Engineer: The target is a DUF2171 domain-containing protein from Myxococcota.

Target sequence: MAFHVQVGDQLFLEEGGEEIGAVRKVANDHLVVYVEAAGDFVVPGPWVRAAHDGKVVLDPAKVDASFLAAAAGAHERESEEAHRGEA

Starting nanobody: EVQLVESGGGLVQPGRSLTLSCAASGSTESTNVDGWYRQAPGKQRELVAAIYNVFPASADSVKGRFTISRDNAKNSIYLQMNSLRPEDTALYYCARWRRGSGVPAYWGQGTQVTVSS

This is the structural model for those sequences.
């Protein structure tokens, strides 16, 4: 299923979760995303469960263990500043 | 404060299975991430598996063989290890992240797994 993803879309690890970062680049078969406090990651297309309303929601059953650990770190920054959604 | 205690390690032959358990006590606060690490002699400690809420993931080195699970009612974390190999010999630690932290906040003392003929 093709997704309409734009640079600056908010990134979520799962449906109904908290924002963990934002999309930095959109390529044909993957995204480059920024994860708060952890930096940039390549997200293969198959990890994306949905994209709509300026949000990209991943499928946590498909992401790797290192990404899960990075997402835990992203939550530690929420109280200090607004999420950097860009634009 | 949280205490983590691992159990289930031992000496097993290659190709066999083991289940490690990690009992958590003290805190009942929901956590986003728990995990298992291992460290073999002379090597760096490495993440083996992590679970975010109900979603497990295993490191590539053990994918298809090791599976993490969690029982929040028992405050326990498990590592199912199948098709064990000599290179899986290591001290295995469970770890619990604190919400909003990028590194584990709590560690167990470790349980030894030795895979040998």
């Amino acid at each position: 299923m093709a997704f309409h993803v734009q640079v600056g879309d908010q990134l979520f690890l799962e449906e109904g979760g908290e924002e963990i970062g934002a999309v930095r680049k959109v390529a044909n078969d993957h995204l480059v995303v920024y994860v708060e406090a952890a930096g940039d990651f390549v997200v293969p297309g198959p990890w994306v469960r949905a994209a709509h309303d300026g949000k990209v929601v991943l499928d946590p059953a498909k992401v790797d263990a290192s990404f899960l650990a990075a997402a835990a770190g992203a939550h530690e920054r929420e109280s200090e500043e607004a999420h950097r959604g860009e634009a | 404060e949280v205490q983590l205690v691992e159990s289930g390690g031992g000496l097993v032959q290659p190709g066999r299975s083991l289940t490690l358990s990690c009992a958590a006590s003290g805190s009942t606060e929901s956590t986003n991430v728990d995990g298992w690490y291992r460290q073999a002699p002379g090597k760096q400690r490495e993440l083996v598996a992590a679970i975010y809420n109900v979603f497990p993931a295993s490191a590539d080195s053990v994918k298809g063989r090791f599976t993490i699970s969690r029982d929040n009612a028992k405050n326990s974390i498990y590592l199912q290890m199948n098709s064990l190999r000599p290179e899986d010999t290591a001290l295995y630690y469970c770890a619990r992240w604190r919400r909003g932290s990028g590194v584990p906040a709590y560690w167990g003392q470790g349980t030894q797994v030795t895979v040998s003929s």

Analyst: All the structures and binding effects here come from computation, not measurement.

Engineer: What happens if we change the binder's tyrosine 52 to arginine and glycine 102 to asparagine?

Analyst: Predicted binding is reduced. In the parent, Tyr52 of CDR2 rests against target Leu13 and Leu68 and hydrogen-bonds to Glu14, while Gly102 of CDR3 grazes target Gly73. The mutant has no reliable pose. Arginine could complement the glutamate but may suit the leucines poorly, though either change could be responsible.

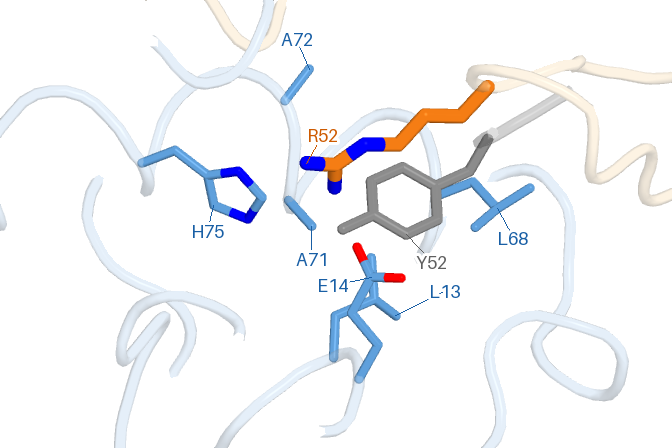
Tyrosine 52 to arginine, with the old side chain in gray, the new in orange, and target residues including Leu13, Glu14 and Leu68 in blue. In every panel, a dashed line is a polar contact in that particular model; some don't hold up in repeat predictions, and the text doesn't count them.

Engineer: And alanine 50 to methionine, in CDR2?

Analyst: That is expected to hurt. The parent's Ala50 sits against Ala65 in a target helix, and the mutant cannot be placed with confidence. A methyl group probably fits where a long side chain lacks room.

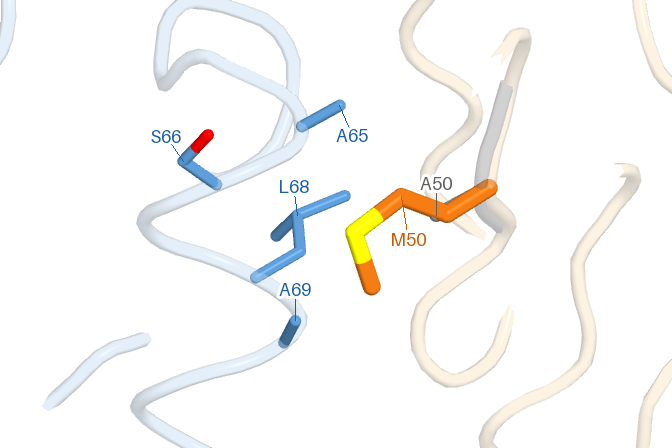
Alanine 50 to methionine, overlaid on the parent's pose, near target Ala65, Leu68 and Ala69.

Engineer: How about aspartate 34 to methionine with glycine 102 to threonine?

Analyst: Predicted affinity increases, and this becomes the parent. Thr102 lies against target Ala37 and Ala38, whereas glycine made little contact. Elsewhere, binder Ala50 reaches target Leu68, Tyr52 reaches target Pro60, and Arg99 gains a salt bridge to target Glu18. Position 34 in CDR1 has no consistent contact before or after, so any effect there is probably indirect. The credit cannot be divided.

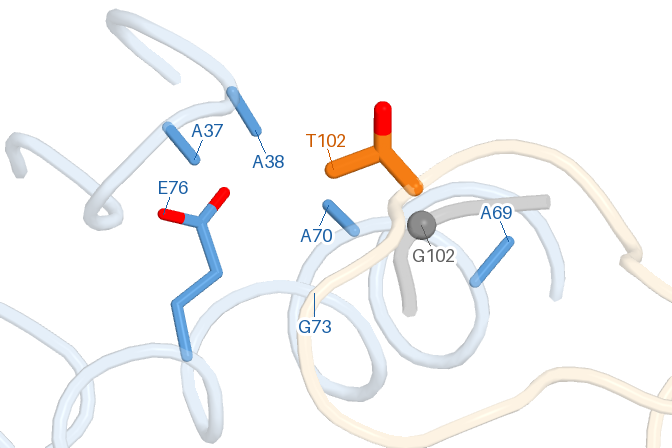
Glycine 102 to threonine, near target Ala37 and Ala38.

Engineer: What about tryptophan 97 to tyrosine and threonine 102 to glycine, both in CDR3?

Analyst: The predicted effect is negative. Tyr97 meets target Ala69 and Ala72 as tryptophan did, but Gly102 gives up target Ala37 and Ala38 and only brushes Ala69. The smaller ring may cover the helix less well, or the lost threonine contacts may matter.

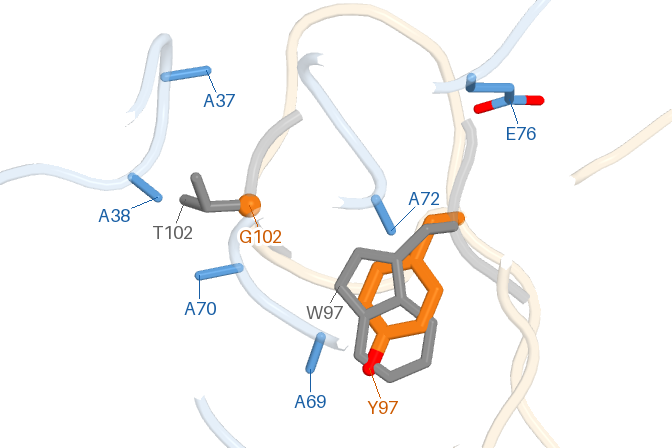
Tryptophan 97 to tyrosine and threonine 102 to glycine, with the parent overlaid on the new pose, near target Ala37, Ala38, Ala69 and Ala72.

Engineer: Suppose we change alanine 57 to phenylalanine.

Analyst: Predicted affinity decreases sharply. Ala57 in CDR2 is tucked against target Asp64 and Ala65, where a loop enters a helix. No dependable pose emerges with phenylalanine, which suggests the ring is too bulky for that close approach.

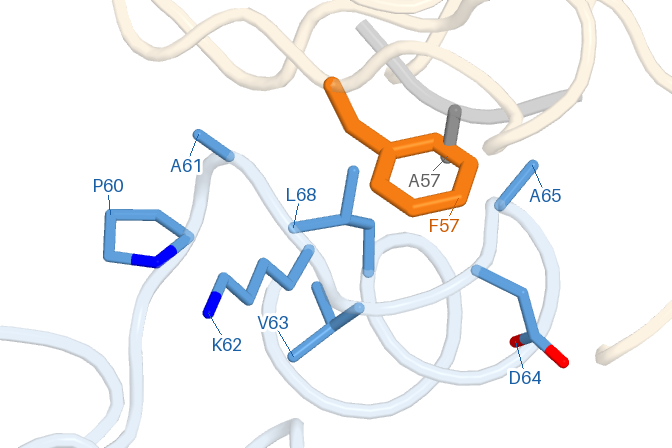
Alanine 57 to phenylalanine, near target Asp64, Ala65 and Leu68.

Engineer: What do threonine 28 to isoleucine and asparagine 53 to arginine do?

Analyst: They make binding less likely, by the model. Position 53 in CDR2 trades a hydrogen bond with target Glu14 for a salt bridge, while position 28 in CDR1 has no lasting contact either way. However, the binder shifts, separating its Ala50 from target Leu68 and breaking the bridge from its Arg99 to target Glu18. The new charge pair may not repay those losses.

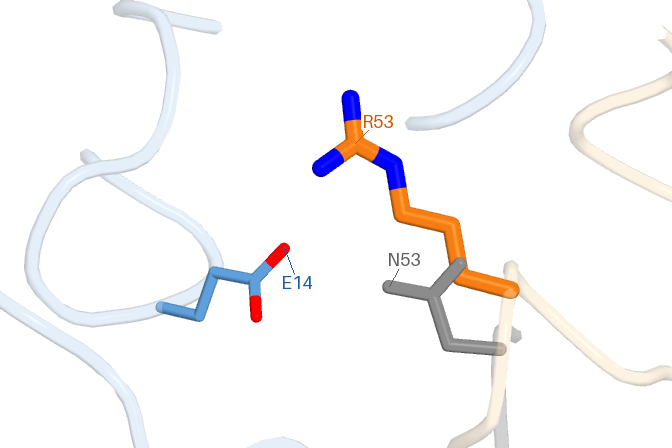
Asparagine 53 to arginine, beside target Glu14.

Engineer: And phenylalanine 55 to arginine?

Analyst: Predicted binding is greatly reduced. Phe55 in CDR2 lies across target Pro60 and Ala61, and the mutant finds no convincing placement. Aromatic rings stack well on proline, so a flexible, charged side chain is probably a poor substitute on this nonpolar loop.

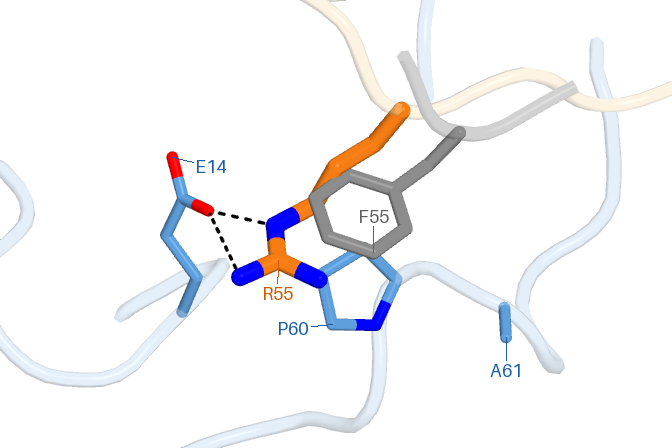
Phenylalanine 55 to arginine, near target Glu14, Pro60 and Ala61.

Engineer: How does alanine 57 to tyrosine fare with arginine 99 to tryptophan?

Analyst: The pair is expected to hurt badly, and its pose is uncertain. Tyrosine puts another large ring where alanine met target Asp64 and Ala65. In CDR3, the parent's Arg99 touches target His75 and forms salt bridges with Glu18 and Glu78, which tryptophan cannot make. Crowding and lost charge are both plausible causes.

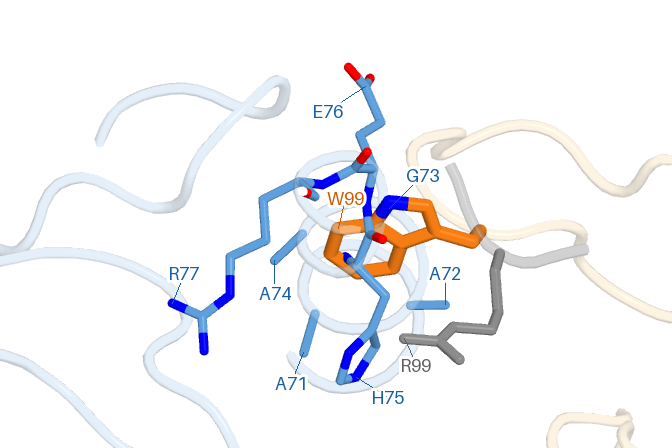
Arginine 99 to tryptophan, overlaid on the parent's pose, near target Ala74, His75 and Glu76.

Engineer: What about tyrosine 52 to histidine with phenylalanine 55 to isoleucine?

Analyst: The predicted effect is strongly negative. In the parent, Tyr52 covers target Leu13, Glu14, Pro60 and Leu68 and hydrogen-bonds to the glutamate, while Phe55 covers target Pro60 and Ala61. The mutant has no trustworthy pose. The smaller replacements may leave this largely hydrophobic patch underfilled.

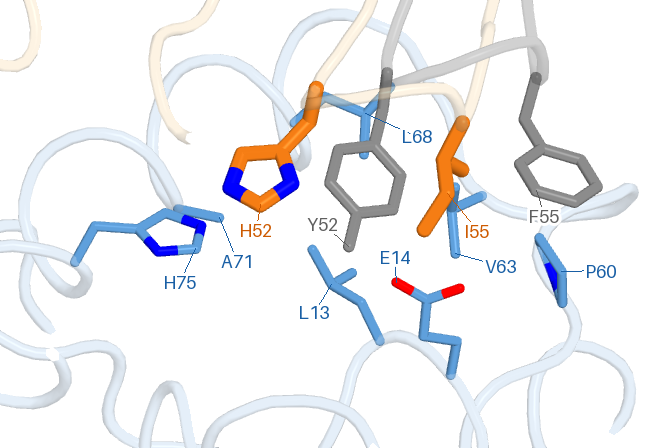
Tyrosine 52 to histidine and phenylalanine 55 to isoleucine, near target Leu13, Glu14, Pro60 and Leu68.

Engineer: Suppose we combine threonine 28 to isoleucine with threonine 102 to glycine.

Analyst: Predicted binding is improved, making this the parent, with Met34 retained. Ile28 makes no regular contact, and Gly102 exchanges threonine's packing for glancing contacts with target alanines. The binder repositions: its Asn32 and Val33 gain backbone hydrogen bonds to target Glu76, and framework Leu47 reaches target Ala69. Meanwhile, Ala50 leaves target Leu68 and Trp97 leaves target Ala72.

Both changes appeared earlier in unfavorable pairs. That casts suspicion on their partners, Tyr97 and Arg53, without proving either responsible.

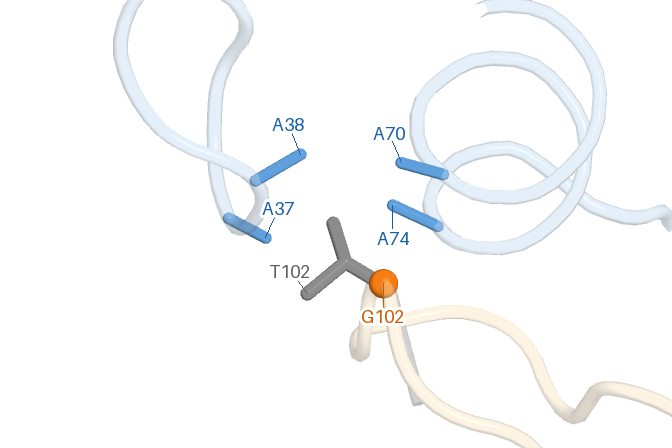
Threonine 102 to glycine, with the parent overlaid on the new pose, near target Ala37, Ala38, Ala70 and Ala74.

Engineer: What follows from asparagine 32 to isoleucine and glycine 100 to serine?

Analyst: A large decrease in predicted affinity. Asn32 in CDR1 engaged target Glu76 and Arg77, but isoleucine holds neither. Gly100 in CDR3 bonded backbone to backbone with target Ala74, whereas serine only skims His75 and Glu76. The pose moves, also costing binder Val33 its hydrogen bond and Leu47 some helix contacts. Either change could disturb the loop shapes those bonds need.

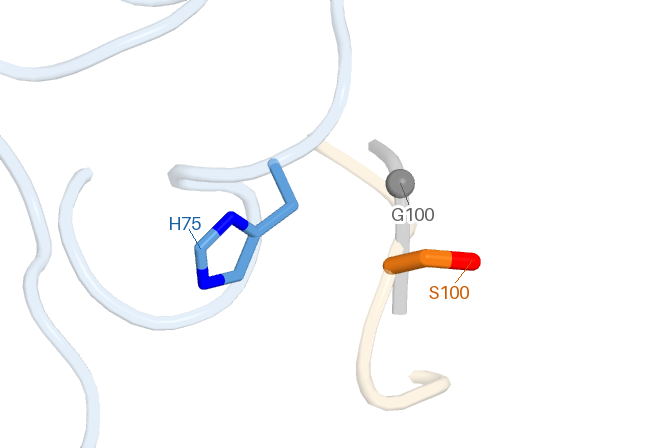
Glycine 100 to serine, with the parent overlaid on the new pose, beside target His75.

Engineer: And serine 58 to tyrosine with serine 101 to phenylalanine?

Analyst: By the model, that mutant is much less likely to bind. The parent's Ser58 in CDR2 grazes target Ala65, and its Ser101 in CDR3 shares a backbone hydrogen bond with target Ala74. A ring at either site might obstruct the approach, but there is no reliable pose to show which.

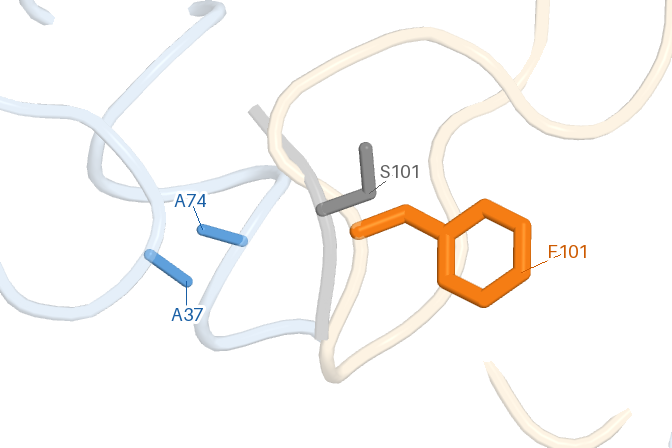
Serine 101 to phenylalanine, overlaid on the parent's pose, near target Ala37 and Ala74.

Engineer: How about alanine 57 to phenylalanine on this parent, together with tyrosine 106 to threonine?

Analyst: Predicted binding is greatly reduced, and the placement is unresolved. Binder Ala57 still sits on target Ala65 in the parent, while Tyr106 in CDR3 has no stable contact. Phe57 was unfavorable alone, so it is the likelier cause.

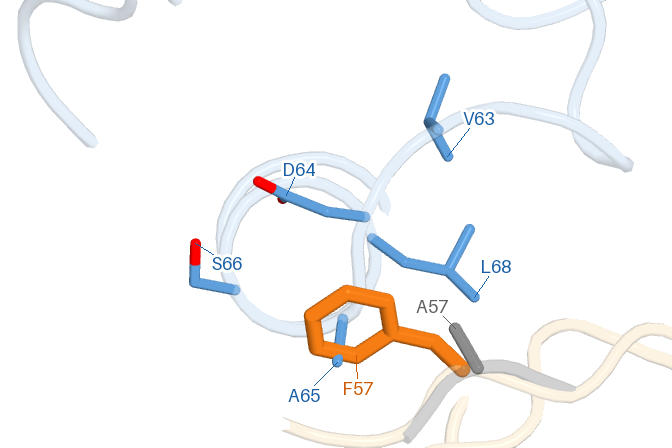
Alanine 57 to phenylalanine, overlaid on the parent's pose, near target Asp64, Ala65 and Ser66.

Engineer: What about serine 30 to alanine and glycine 100 to asparagine?

Analyst: Together they are expected to hurt substantially. Position 30 in CDR1 loses a faint contact with target Arg77, and the backbone bond at position 100 switches from target Ala74 to Gly73. In the altered pose, binder Asn32 and Val33 lose their bonds to target Glu76. Both mutants replacing Gly100 lose the Ala74 bond there, hinting that its small size or flexibility matters, though neither isolates it.

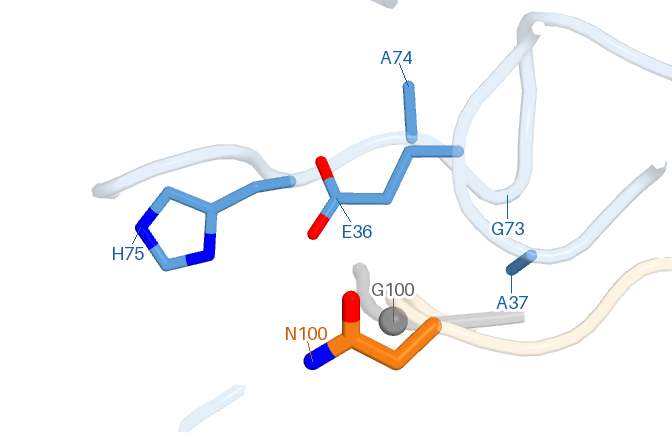
Glycine 100 to asparagine, near target Gly73, Ala74 and His75.

Engineer: Suppose we change serine 27 to arginine and valine 33 to tyrosine, both in CDR1.

Analyst: Predicted affinity falls steeply. Position 27 has no persistent contact in either form. Val33 fitted against target Ala72 and Gly73, while tyrosine reaches Leu13, Ala71 and Ala72. The binder moves, and its positions 32 and 33 lose their backbone bonds to target Glu76. The larger ring seems to find new packing at the expense of the loop's alignment.

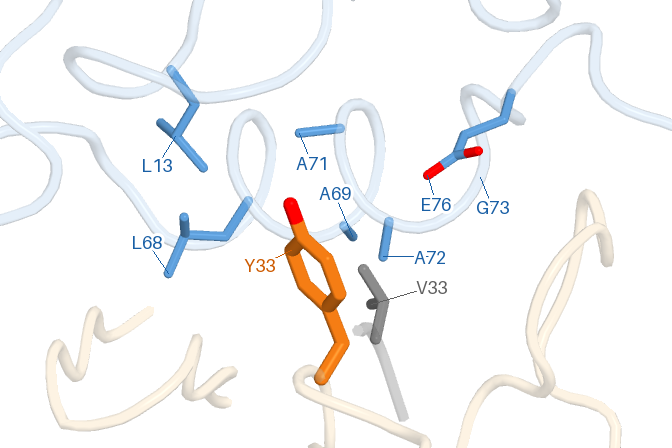
Valine 33 to tyrosine, near target Leu13, Ala71, Ala72 and Glu76.

Engineer: What do serine 58 to threonine and arginine 99 to tyrosine give?

Analyst: A strongly negative predicted effect. Position 58 just brushes target Ala65 either way. Arg99 made a salt bridge to target Glu18 and hydrogen bonds to the backbone of His75 and Glu76, but tyrosine keeps only packing against His75. The pose changes, and CDR1's backbone bonds to target Glu76 go too. The contacts point to the missing arginine as the likelier cause.

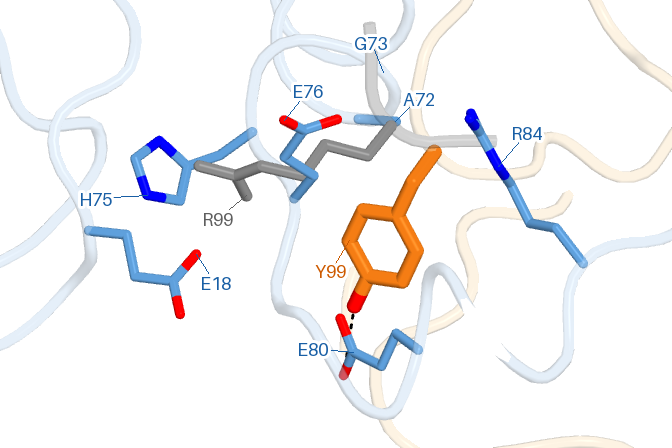
Arginine 99 to tyrosine, near target Glu18, His75 and Glu76.

Engineer: And glycine 26 to glutamate?

Analyst: That is expected to help, and the mutant becomes the parent. Gly26 in CDR1 had no consistent contact, and the new glutamate lies near target Glu81. Like charges would ordinarily repel, so the contacts do not explain this gain.

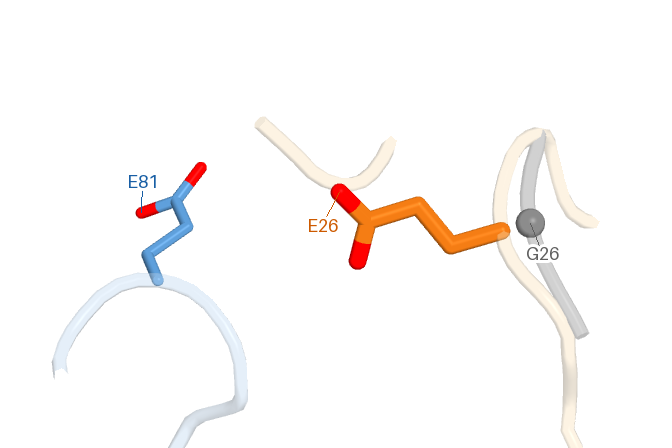
Glycine 26 to glutamate, beside target Glu81.

Engineer: How about threonine 31 to alanine with phenylalanine 55 to glutamine?

Analyst: The model makes binding far less likely and offers no firm pose. Thr31 in CDR1 only lightly met target Glu76 and Arg77, whereas Phe55 covered target Pro60 and Ala61. Losing the ring is the more probable cause, consistent with the arginine and isoleucine mutants at 55.

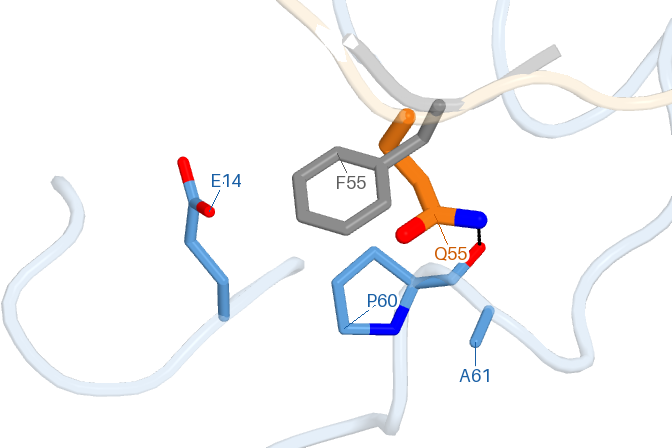
Phenylalanine 55 to glutamine, near target Glu14, Pro60 and Ala61.

Engineer: What happens with asparagine 32 to leucine?

Analyst: Predicted affinity decreases markedly. Asn32 hydrogen-bonds to target Glu76 and Arg77, while leucine, similar in size but nonpolar, keeps no lasting contact. The binder shifts, losing the backbone bonds from its Glu29 to target Arg77 and from its Val33 to target Glu76. Added packing by binder Ala57 and Trp97 does not compensate. This single change suggests that asparagine's amide helps hold CDR1 against the target.

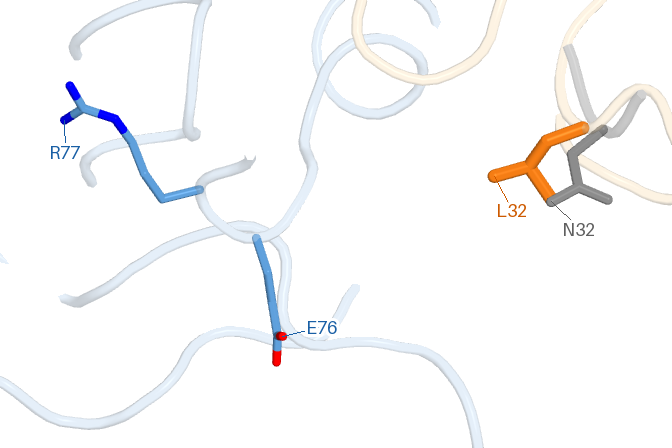
Asparagine 32 to leucine, near target Glu76 and Arg77.

Engineer: Which design ranks highest overall?

Analyst: The one carrying glycine 26 to glutamate, threonine 28 to isoleucine and aspartate 34 to methionine, with position 102 back at glycine. Its predicted binding is greatly improved over the start, and its modelled interface is confident. None of these CDR1 changes makes a clearly favorable target contact, so they may act through the binder's shape.

Its sequence: EVQLVESGGGLVQPGRSLTLSCAASESIESTNVMGWYRQAPGKQRELVAAIYNVFPASADSVKGRFTISRDNAKNSIYLQMNSLRPEDTALYYCARWRRGSGVPAYWGQGTQVTVSS

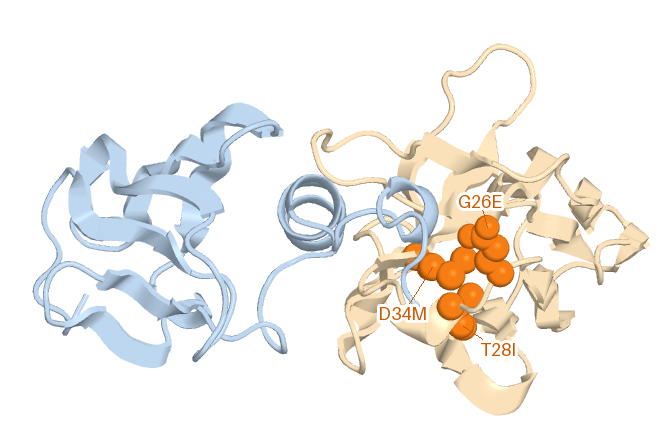
The final complex, with the target in pale blue, the binder in pale orange and side chains that differ from the start as orange spheres.

Engineer: So what does this target want from a binder?

Analyst: The predictions favor aromatic side chains on its hydrophobic patch: Tyr52 over target Leu13, Pro60 and Leu68, with a hydrogen bond to Glu14, and Phe55 over target Pro60 and Ala61. Along the target's alanine-rich helix, they favor compact Ala50, Ala57 and Val33, with Leu47 and Trp97 supplying broader cover.

For polar contacts, they favor Asn32 against target Glu76 and Arg77, positively charged Arg99 between target Glu18 and Glu78, and small Gly100 and Ser101, whose backbones bond to target Ala74.

The clearest things to avoid, each seen alone, are a bulky replacement at binder position 50 or 57, arginine at 55 and leucine at 32. Paired changes also argue, less directly, against replacing Tyr52, Trp97 or Arg99 and against enlarging positions 33, 53, 100 or 101. In these predictions, a new local contact tends not to pay when it displaces the surrounding hydrogen bonds and salt bridges.